# Substitutions in a nanobody modelled against a YopX domain protein

The starting design was a 116-residue nanobody (VHH) placed against a YopX protein domain-containing protein from the Terrabacteria group. All structures and binding outcomes described here were computed, not measured. Residues are numbered sequentially along each chain, without an antibody numbering scheme.

Target sequence: MREILFKAKRLDNREWVEGSLISFADGGRAILPSKSAALCKKGASLFFTVNCLEVDPSTVCQYTGLTDRNGAKVFENDKMIFYAYGKNYCGFVEFINGSFGVNCKVAEPFLDDAISKHKAIVIGNIHDGEGGQHEERQK

Starting nanobody: QVQLQESGGGLVQPGGSLRLSCAASGDISSLDVLGWYRQSPGKQRELVATIVLDPDGDHVYSVKGRFTISRENAKNAWYLQMNSLKPEDTGVYYCHAYDFPTGSSWGQGTQVTVSS

In silico complex, binder last:
Amino acid sequence: MREILFKAKRLDNREWVEGSLISFADGGRAILPSKSAALCKKGASLFFTVNCLEVDPSTVCQYTGLTDRNGAKVFENDKMIFYAYGKNYCGFVEFINGSFGVNCKVAEPFLDDAISKHKAIVIGNIHDGEGGQHEERQK
Amino acid sequence: QVQLQESGGGLVQPGGSLRLSCAASGDISSLDVLGWYRQSPGKQRELVATIVLDPDGDHVYSVKGRFTISRENAKNAWYLQMNSLKPEDTGVYYCHAYDFPTGSSWGQGTQVTVSS
């Protein structure tokens, strides 16, 4: 079964957190981190308490279900680099036409091909560039 | 493949700082990506920070604002400055280099433990 996972930036400290996405009626978002809740049994009933971390909704990125060769989980809007045709390509993970791909502007390989055929690795996320990352200096 | 060796790990109290170093056996200016990964107990290895080397200048990424990656070509080394450390930062930290066609090269890891 594919793992259902999200990451987003916390409102209080701008750090990435991974877990289950919780959406509120007013448009707010929170992440319940993995292993942050416990089920408790009382008689035949289960209950639990949760600590959710409020996140910036614009930074919510869905897990693609794929891991790069370095063990990094690949999320929507992650920045990836790979080498093909004598050149390094850099692009962002996006969902398009029913699957994930790596949008490099001049090419958009399927994500599974980028990883398996070109050994693509995660090197960042688009939402970090908004905070002062030097991505505009790529060749 | 370039040989990598981490140093600078250790035991630190919450709120403290550490500077990890990665020494490379060869010239780092010709590599494509320099990075740091960590593996916490019971978890898969995860990316912490990268430098992408580009003729027009470096592109830096860090998962946490408390962590800063930098490099020093003259010493064939790069660094991870970790500030405001928390218990959840405990784990083994690995330096990483990427270059085609050799691919990834890894250090053996340095332990960082954050506890009272």

The nanobody engaged the target through both its loops and its framework. Its Val33, Leu47, Thr50, Val52, Tyr61 and Tyr98 covered a hydrophobic patch formed by target strand residues Ile81, Ile121, Val122 and Ile123, while Phe100 lay against target Tyr83. Nanobody Tyr37, His96 and Ser104 hydrogen-bonded to target Asn70, and Lys64, Arg66 and Lys86 formed salt bridges with target Glu15.

Each candidate carried one nanobody substitution and was compared with the reference, the best design up to that point.

## Asp56Leu

The prediction for Asp56Leu was that binding was sharply down. Asp56, in CDR2, had no stable contact with the target, yet the leucine candidate could not be placed with confidence. The contacts did not explain this, and the starting design remained the reference.

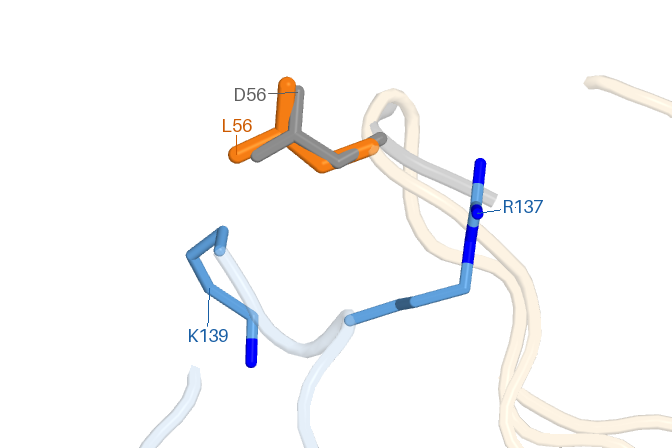
Asp56Leu overlaid on the earlier pose near target Arg137 and Lys139, with the old side chain gray, the new one orange and target residues blue. The close-ups each come from a single predicted structure, whose polar contacts are dashed; some don't hold up in repeat predictions, and the text doesn't count them.

## His59Lys

Under His59Lys, the interface was predicted to become stronger. His59, in CDR2, had rested against target Arg137, whereas lysine found no lasting partner. The nanobody shifted: Val33 reached target Ile121, Tyr61 left target Asp128 and met Lys79, and the Phe100 backbone hydrogen-bonded to target Lys119. The gain may have come from this repositioning. The candidate became the reference.

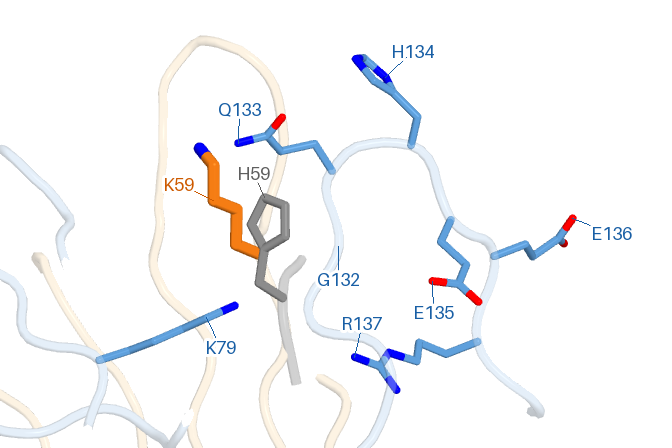
His59Lys with target Lys79 and the stretch from Gly132 to Arg137.

## Asp56Asn

With Asp56Asn in place, predicted binding fell steeply. Neither side chain held a contact, but the pose moved, losing the Val33 contact with target Ile121 and the Phe100 bond to target Lys119. Since both leucine and the similarly sized asparagine fared badly, the negative charge may have mattered here. Asp56 was kept.

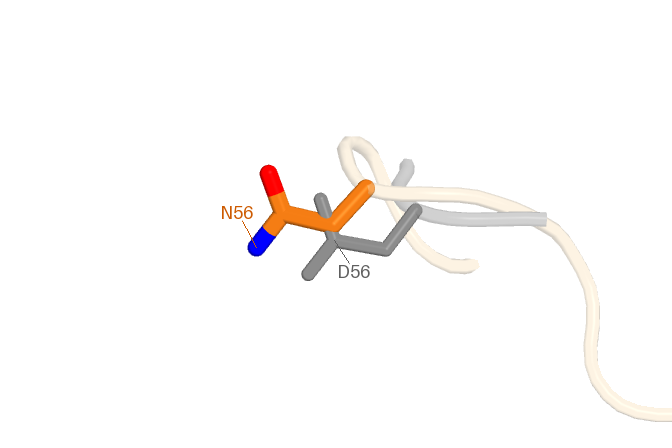
Asp56Asn, with no target residue near enough to be drawn.

## Pro101Lys

For Pro101Lys, the computed verdict was that binding was up. Both proline and lysine only grazed target Lys119 from this CDR3 position. Elsewhere, Val63 gained contact with target Asp128, while Asp32 lost a hydrogen bond to target Asn88 and Val33 left target Ile123. These exchanges offered no clear explanation, although removing proline may have relaxed the loop beside Phe100. The new reference carried both Lys59 and Lys101.

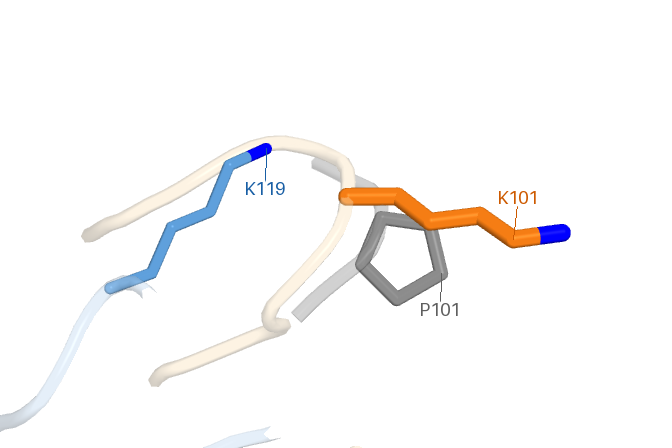
Pro101Lys beside target Lys119.

## Val52Thr

Under Val52Thr, the modelled interface became neither stronger nor weaker. Threonine, nearly the same shape as valine, sat against the same target residues, Ile81 and Ile123. Preserving that shape apparently sufficed in this part of CDR2, despite the added hydroxyl. Val52 was retained.

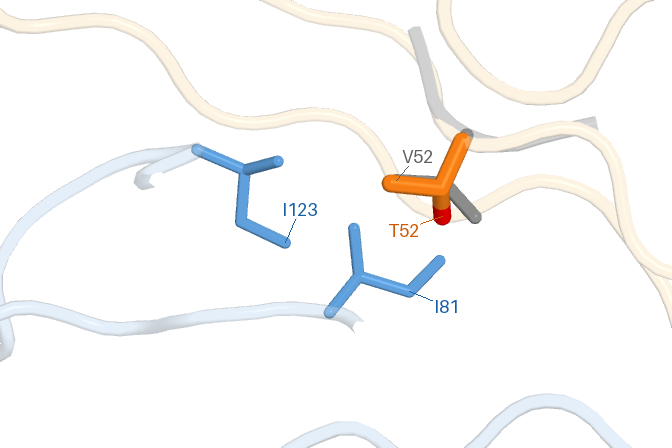
Val52Thr with target Ile81 and Ile123.

## Gly57Tyr

With Gly57Tyr in place, predicted binding stayed level. Glycine had made no persistent contact from CDR2, whereas tyrosine lay against target Glu135 and Arg137, and nanobody Arg71 reached target Gln138. Contacts with this polar, possibly mobile tail of the target seemed to add little. The reference was unchanged.

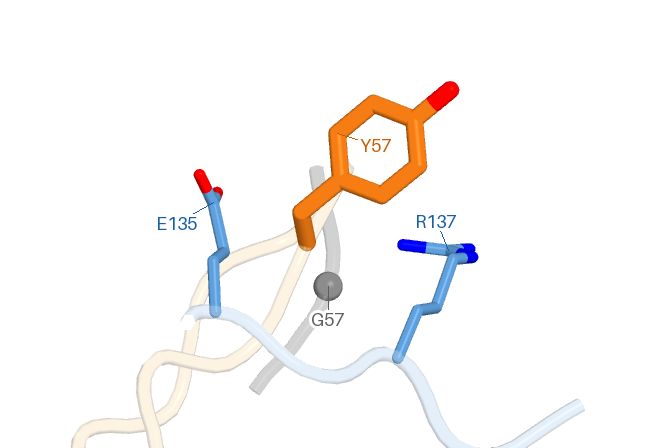
Gly57Tyr with target Glu135 and Arg137.

## Gly57Asp

The prediction for Gly57Asp was flat. Like glycine, aspartate formed no stable contact, even with target Arg137 nearby. Position 57 thus tolerated both a ring and a charge without benefiting, and glycine stayed.

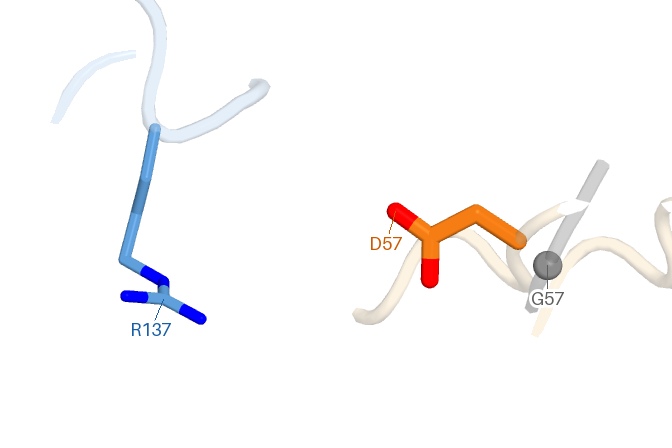
Gly57Asp near target Arg137.

## Phe100Ala

Under Phe100Ala, the interface was predicted to become much weaker. In the reference, this CDR3 phenylalanine nestled among target Ile81, Phe82, Tyr83, Asn88 and Lys119, with its backbone bonded to Lys119. Alanine kept only the Tyr83 contact. The pose shifted, drawing Val33 off target Ile121 and Val52 off target Ile81. A methyl group was probably too small to fill the site, and the candidate was dropped.

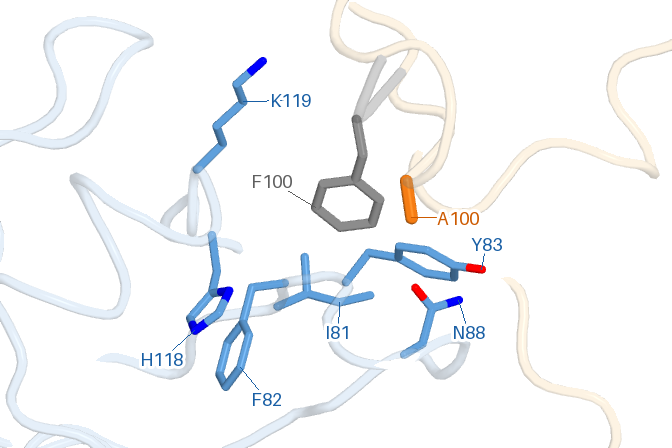
Phe100Ala with target Ile81, Phe82, Tyr83, Asn88, His118 and Lys119.

## Lys59Tyr

With Lys59Tyr in place, predicted binding dropped sharply. Lysine had no lasting contact to lose, but the tyrosine candidate yielded no reliable pose. Tyrosine, like the original histidine, may have suited this position less well than a flexible, positively charged chain. Lys59 was retained.

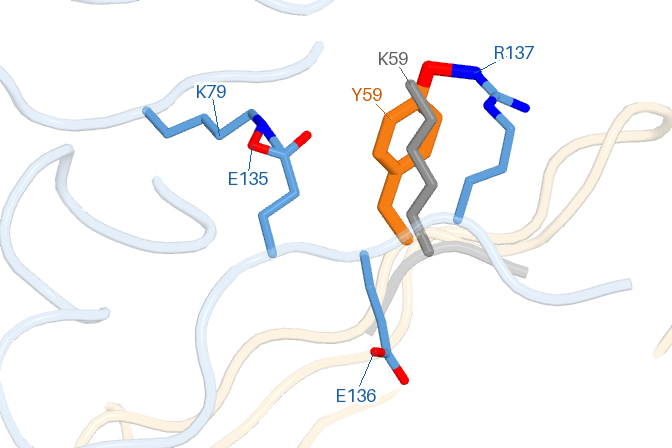
Lys59Tyr with target Lys79, Glu135, Glu136 and Arg137.

## Lys59Ile

For Lys59Ile, the computed verdict was that binding was down. Unlike lysine, isoleucine settled against target Glu135 and Arg137. Nanobody Asp54 also gained a salt bridge to target Arg137, and Asp58 a backbone hydrogen bond to target Gln138, but these additions brought no net benefit. Lysine's advantage over histidine, tyrosine and isoleucine might reflect loose attraction to the acidic residues in the target's tail. The reference stood.

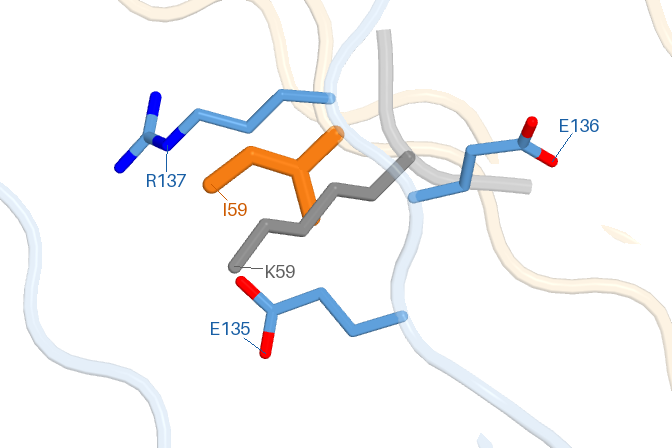
Lys59Ile with target Glu135, Glu136 and Arg137.

## Thr50Ser

Under Thr50Ser, the predicted strength of the interface was essentially unchanged. Serine preserved both the hydrogen bond from this CDR2 position to the backbone of target Ile123 and the packing against that residue. The threonine methyl group therefore appeared dispensable. Thr50 was kept.

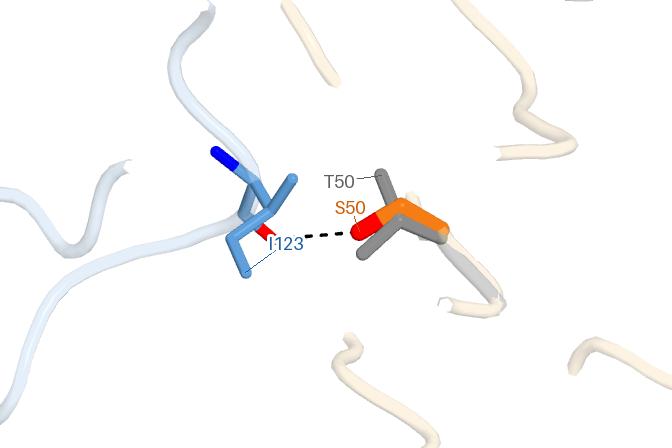
Thr50Ser with target Ile123.

## Phe100Ser

With Phe100Ser in place, modelled binding fell steeply. The ring that had packed among target Ile81, Phe82 and Tyr83 gave way to a small polar group, and no dependable pose emerged. As with alanine, the loss of hydrophobic bulk was the likely cause. Phe100 stayed.

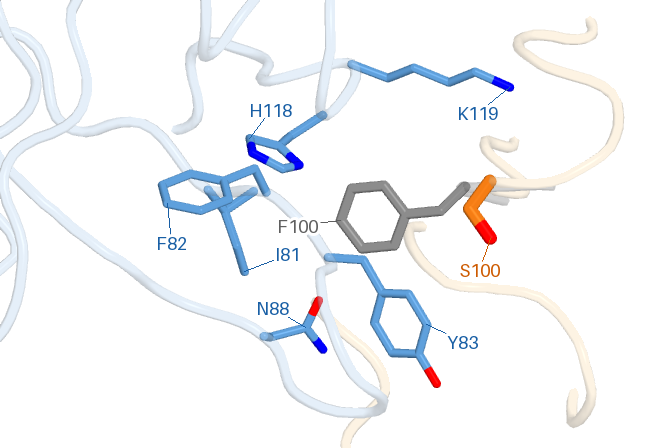
Phe100Ser with target Ile81, Phe82, Tyr83, Asn88, His118 and Lys119.

## Val33Leu

The prediction for Val33Leu was that binding was far down. Val33, in CDR1, had fitted against target Ile81 and Ile121, whereas the leucine candidate had no well-defined placement. Both side chains are hydrophobic, so leucine's greater length or different branching may have crowded a close fit. Valine was retained.

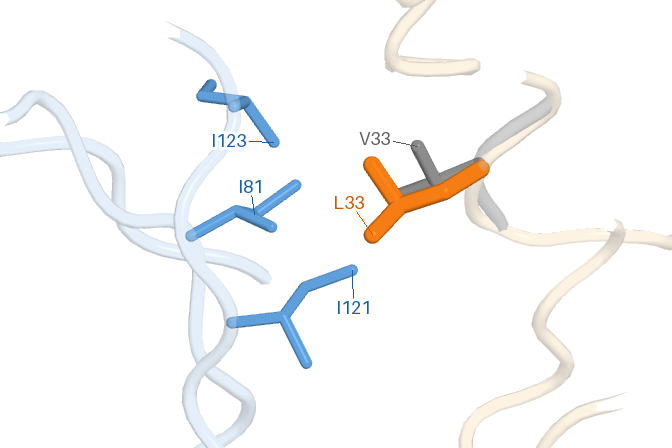
Val33Leu overlaid on the earlier pose, with target Ile81, Ile121 and Ile123.

## Tyr98Lys

Under Tyr98Lys, the interface was expected to become far weaker. Tyr98, in CDR3, had lain against target Arg69 and Ile121 and hydrogen-bonded to the backbone of target Lys119. The lysine candidate could not be positioned reliably. Losing the ring and hydroxyl, and adding a positive charge near target Arg69 and Lys119, could each have contributed. Tyr98 was kept.

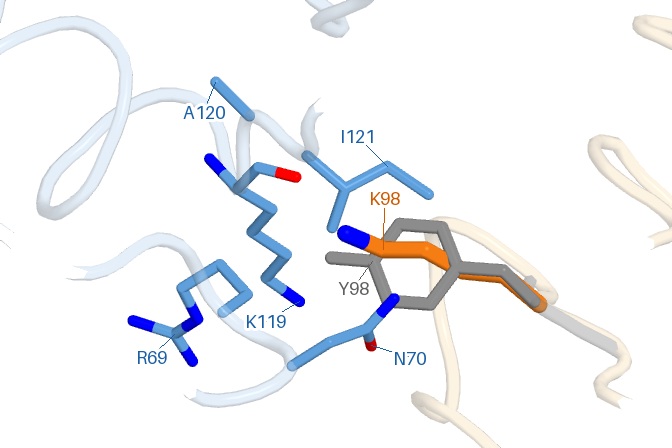
Tyr98Lys overlaid on the earlier pose, with target Arg69, Asn70, Lys119, Ala120 and Ile121.

## Phe100Leu

With Phe100Leu in place, predicted binding fell, though less steeply than with alanine or serine. Leucine still touched target Ile81, Phe82, Tyr83 and Asn88, but lost the packing and backbone bond to target Lys119. The pose shifted, again separating Val33 from target Ile121 and Val52 from target Ile81. An aliphatic side chain seemed to replace the ring only in part, and the reference was unchanged.

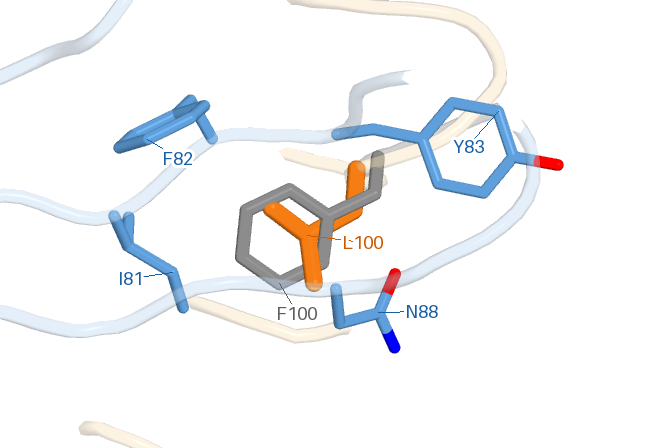
Phe100Leu, with the earlier nanobody overlaid on the new pose beside target Ile81, Phe82, Tyr83 and Asn88.

## The His59Lys/Pro101Lys design

The best design overall was His59Lys/Pro101Lys. It was predicted to bind far better than the starting nanobody, and its interface was modelled with moderate confidence.

Final nanobody: QVQLQESGGGLVQPGGSLRLSCAASGDISSLDVLGWYRQSPGKQRELVATIVLDPDGDKVYSVKGRFTISRENAKNAWYLQMNSLKPEDTGVYYCHAYDFKTGSSWGQGTQVTVSS

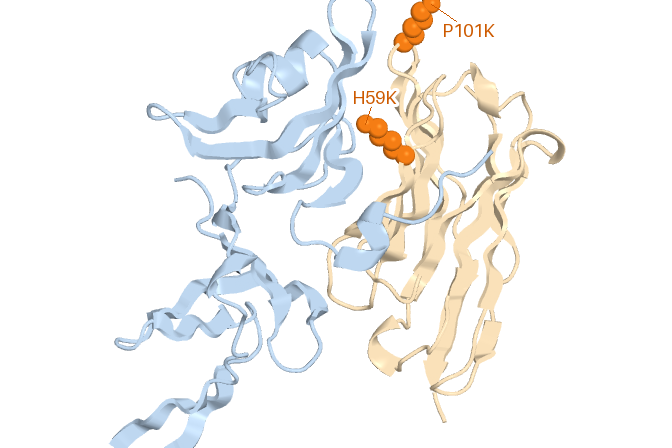
The final complex, with the target pale blue, the nanobody pale orange and the His59Lys/Pro101Lys side chains as orange spheres.

## What the predictions favored

The predictions favored a close fit to the target's hydrophobic strands. On the nanobody, this meant an aromatic ring at position 100 against target Ile81, Phe82 and Tyr83, tyrosine at 98 against target Arg69 and Ile121, and compact valine at 33. Over target Ile123, threonine or serine served at 50, and valine or threonine at 52. The hydrogen bonds from Tyr37, His96 and Ser104 to target Asn70, and the salt bridges from Lys64 and Arg66 to target Glu15, were present in both the starting and final designs but were not tested by substitution.

Away from the core, the predictions favored Asp56, Lys59 and Lys101, although none held a firm contact. They argued against shrinking Phe100, enlarging Val33 to leucine, placing lysine at 98 or neutralizing Asp56. Extra contacts with the target's tail around Glu135 and Arg137 brought no predicted gain.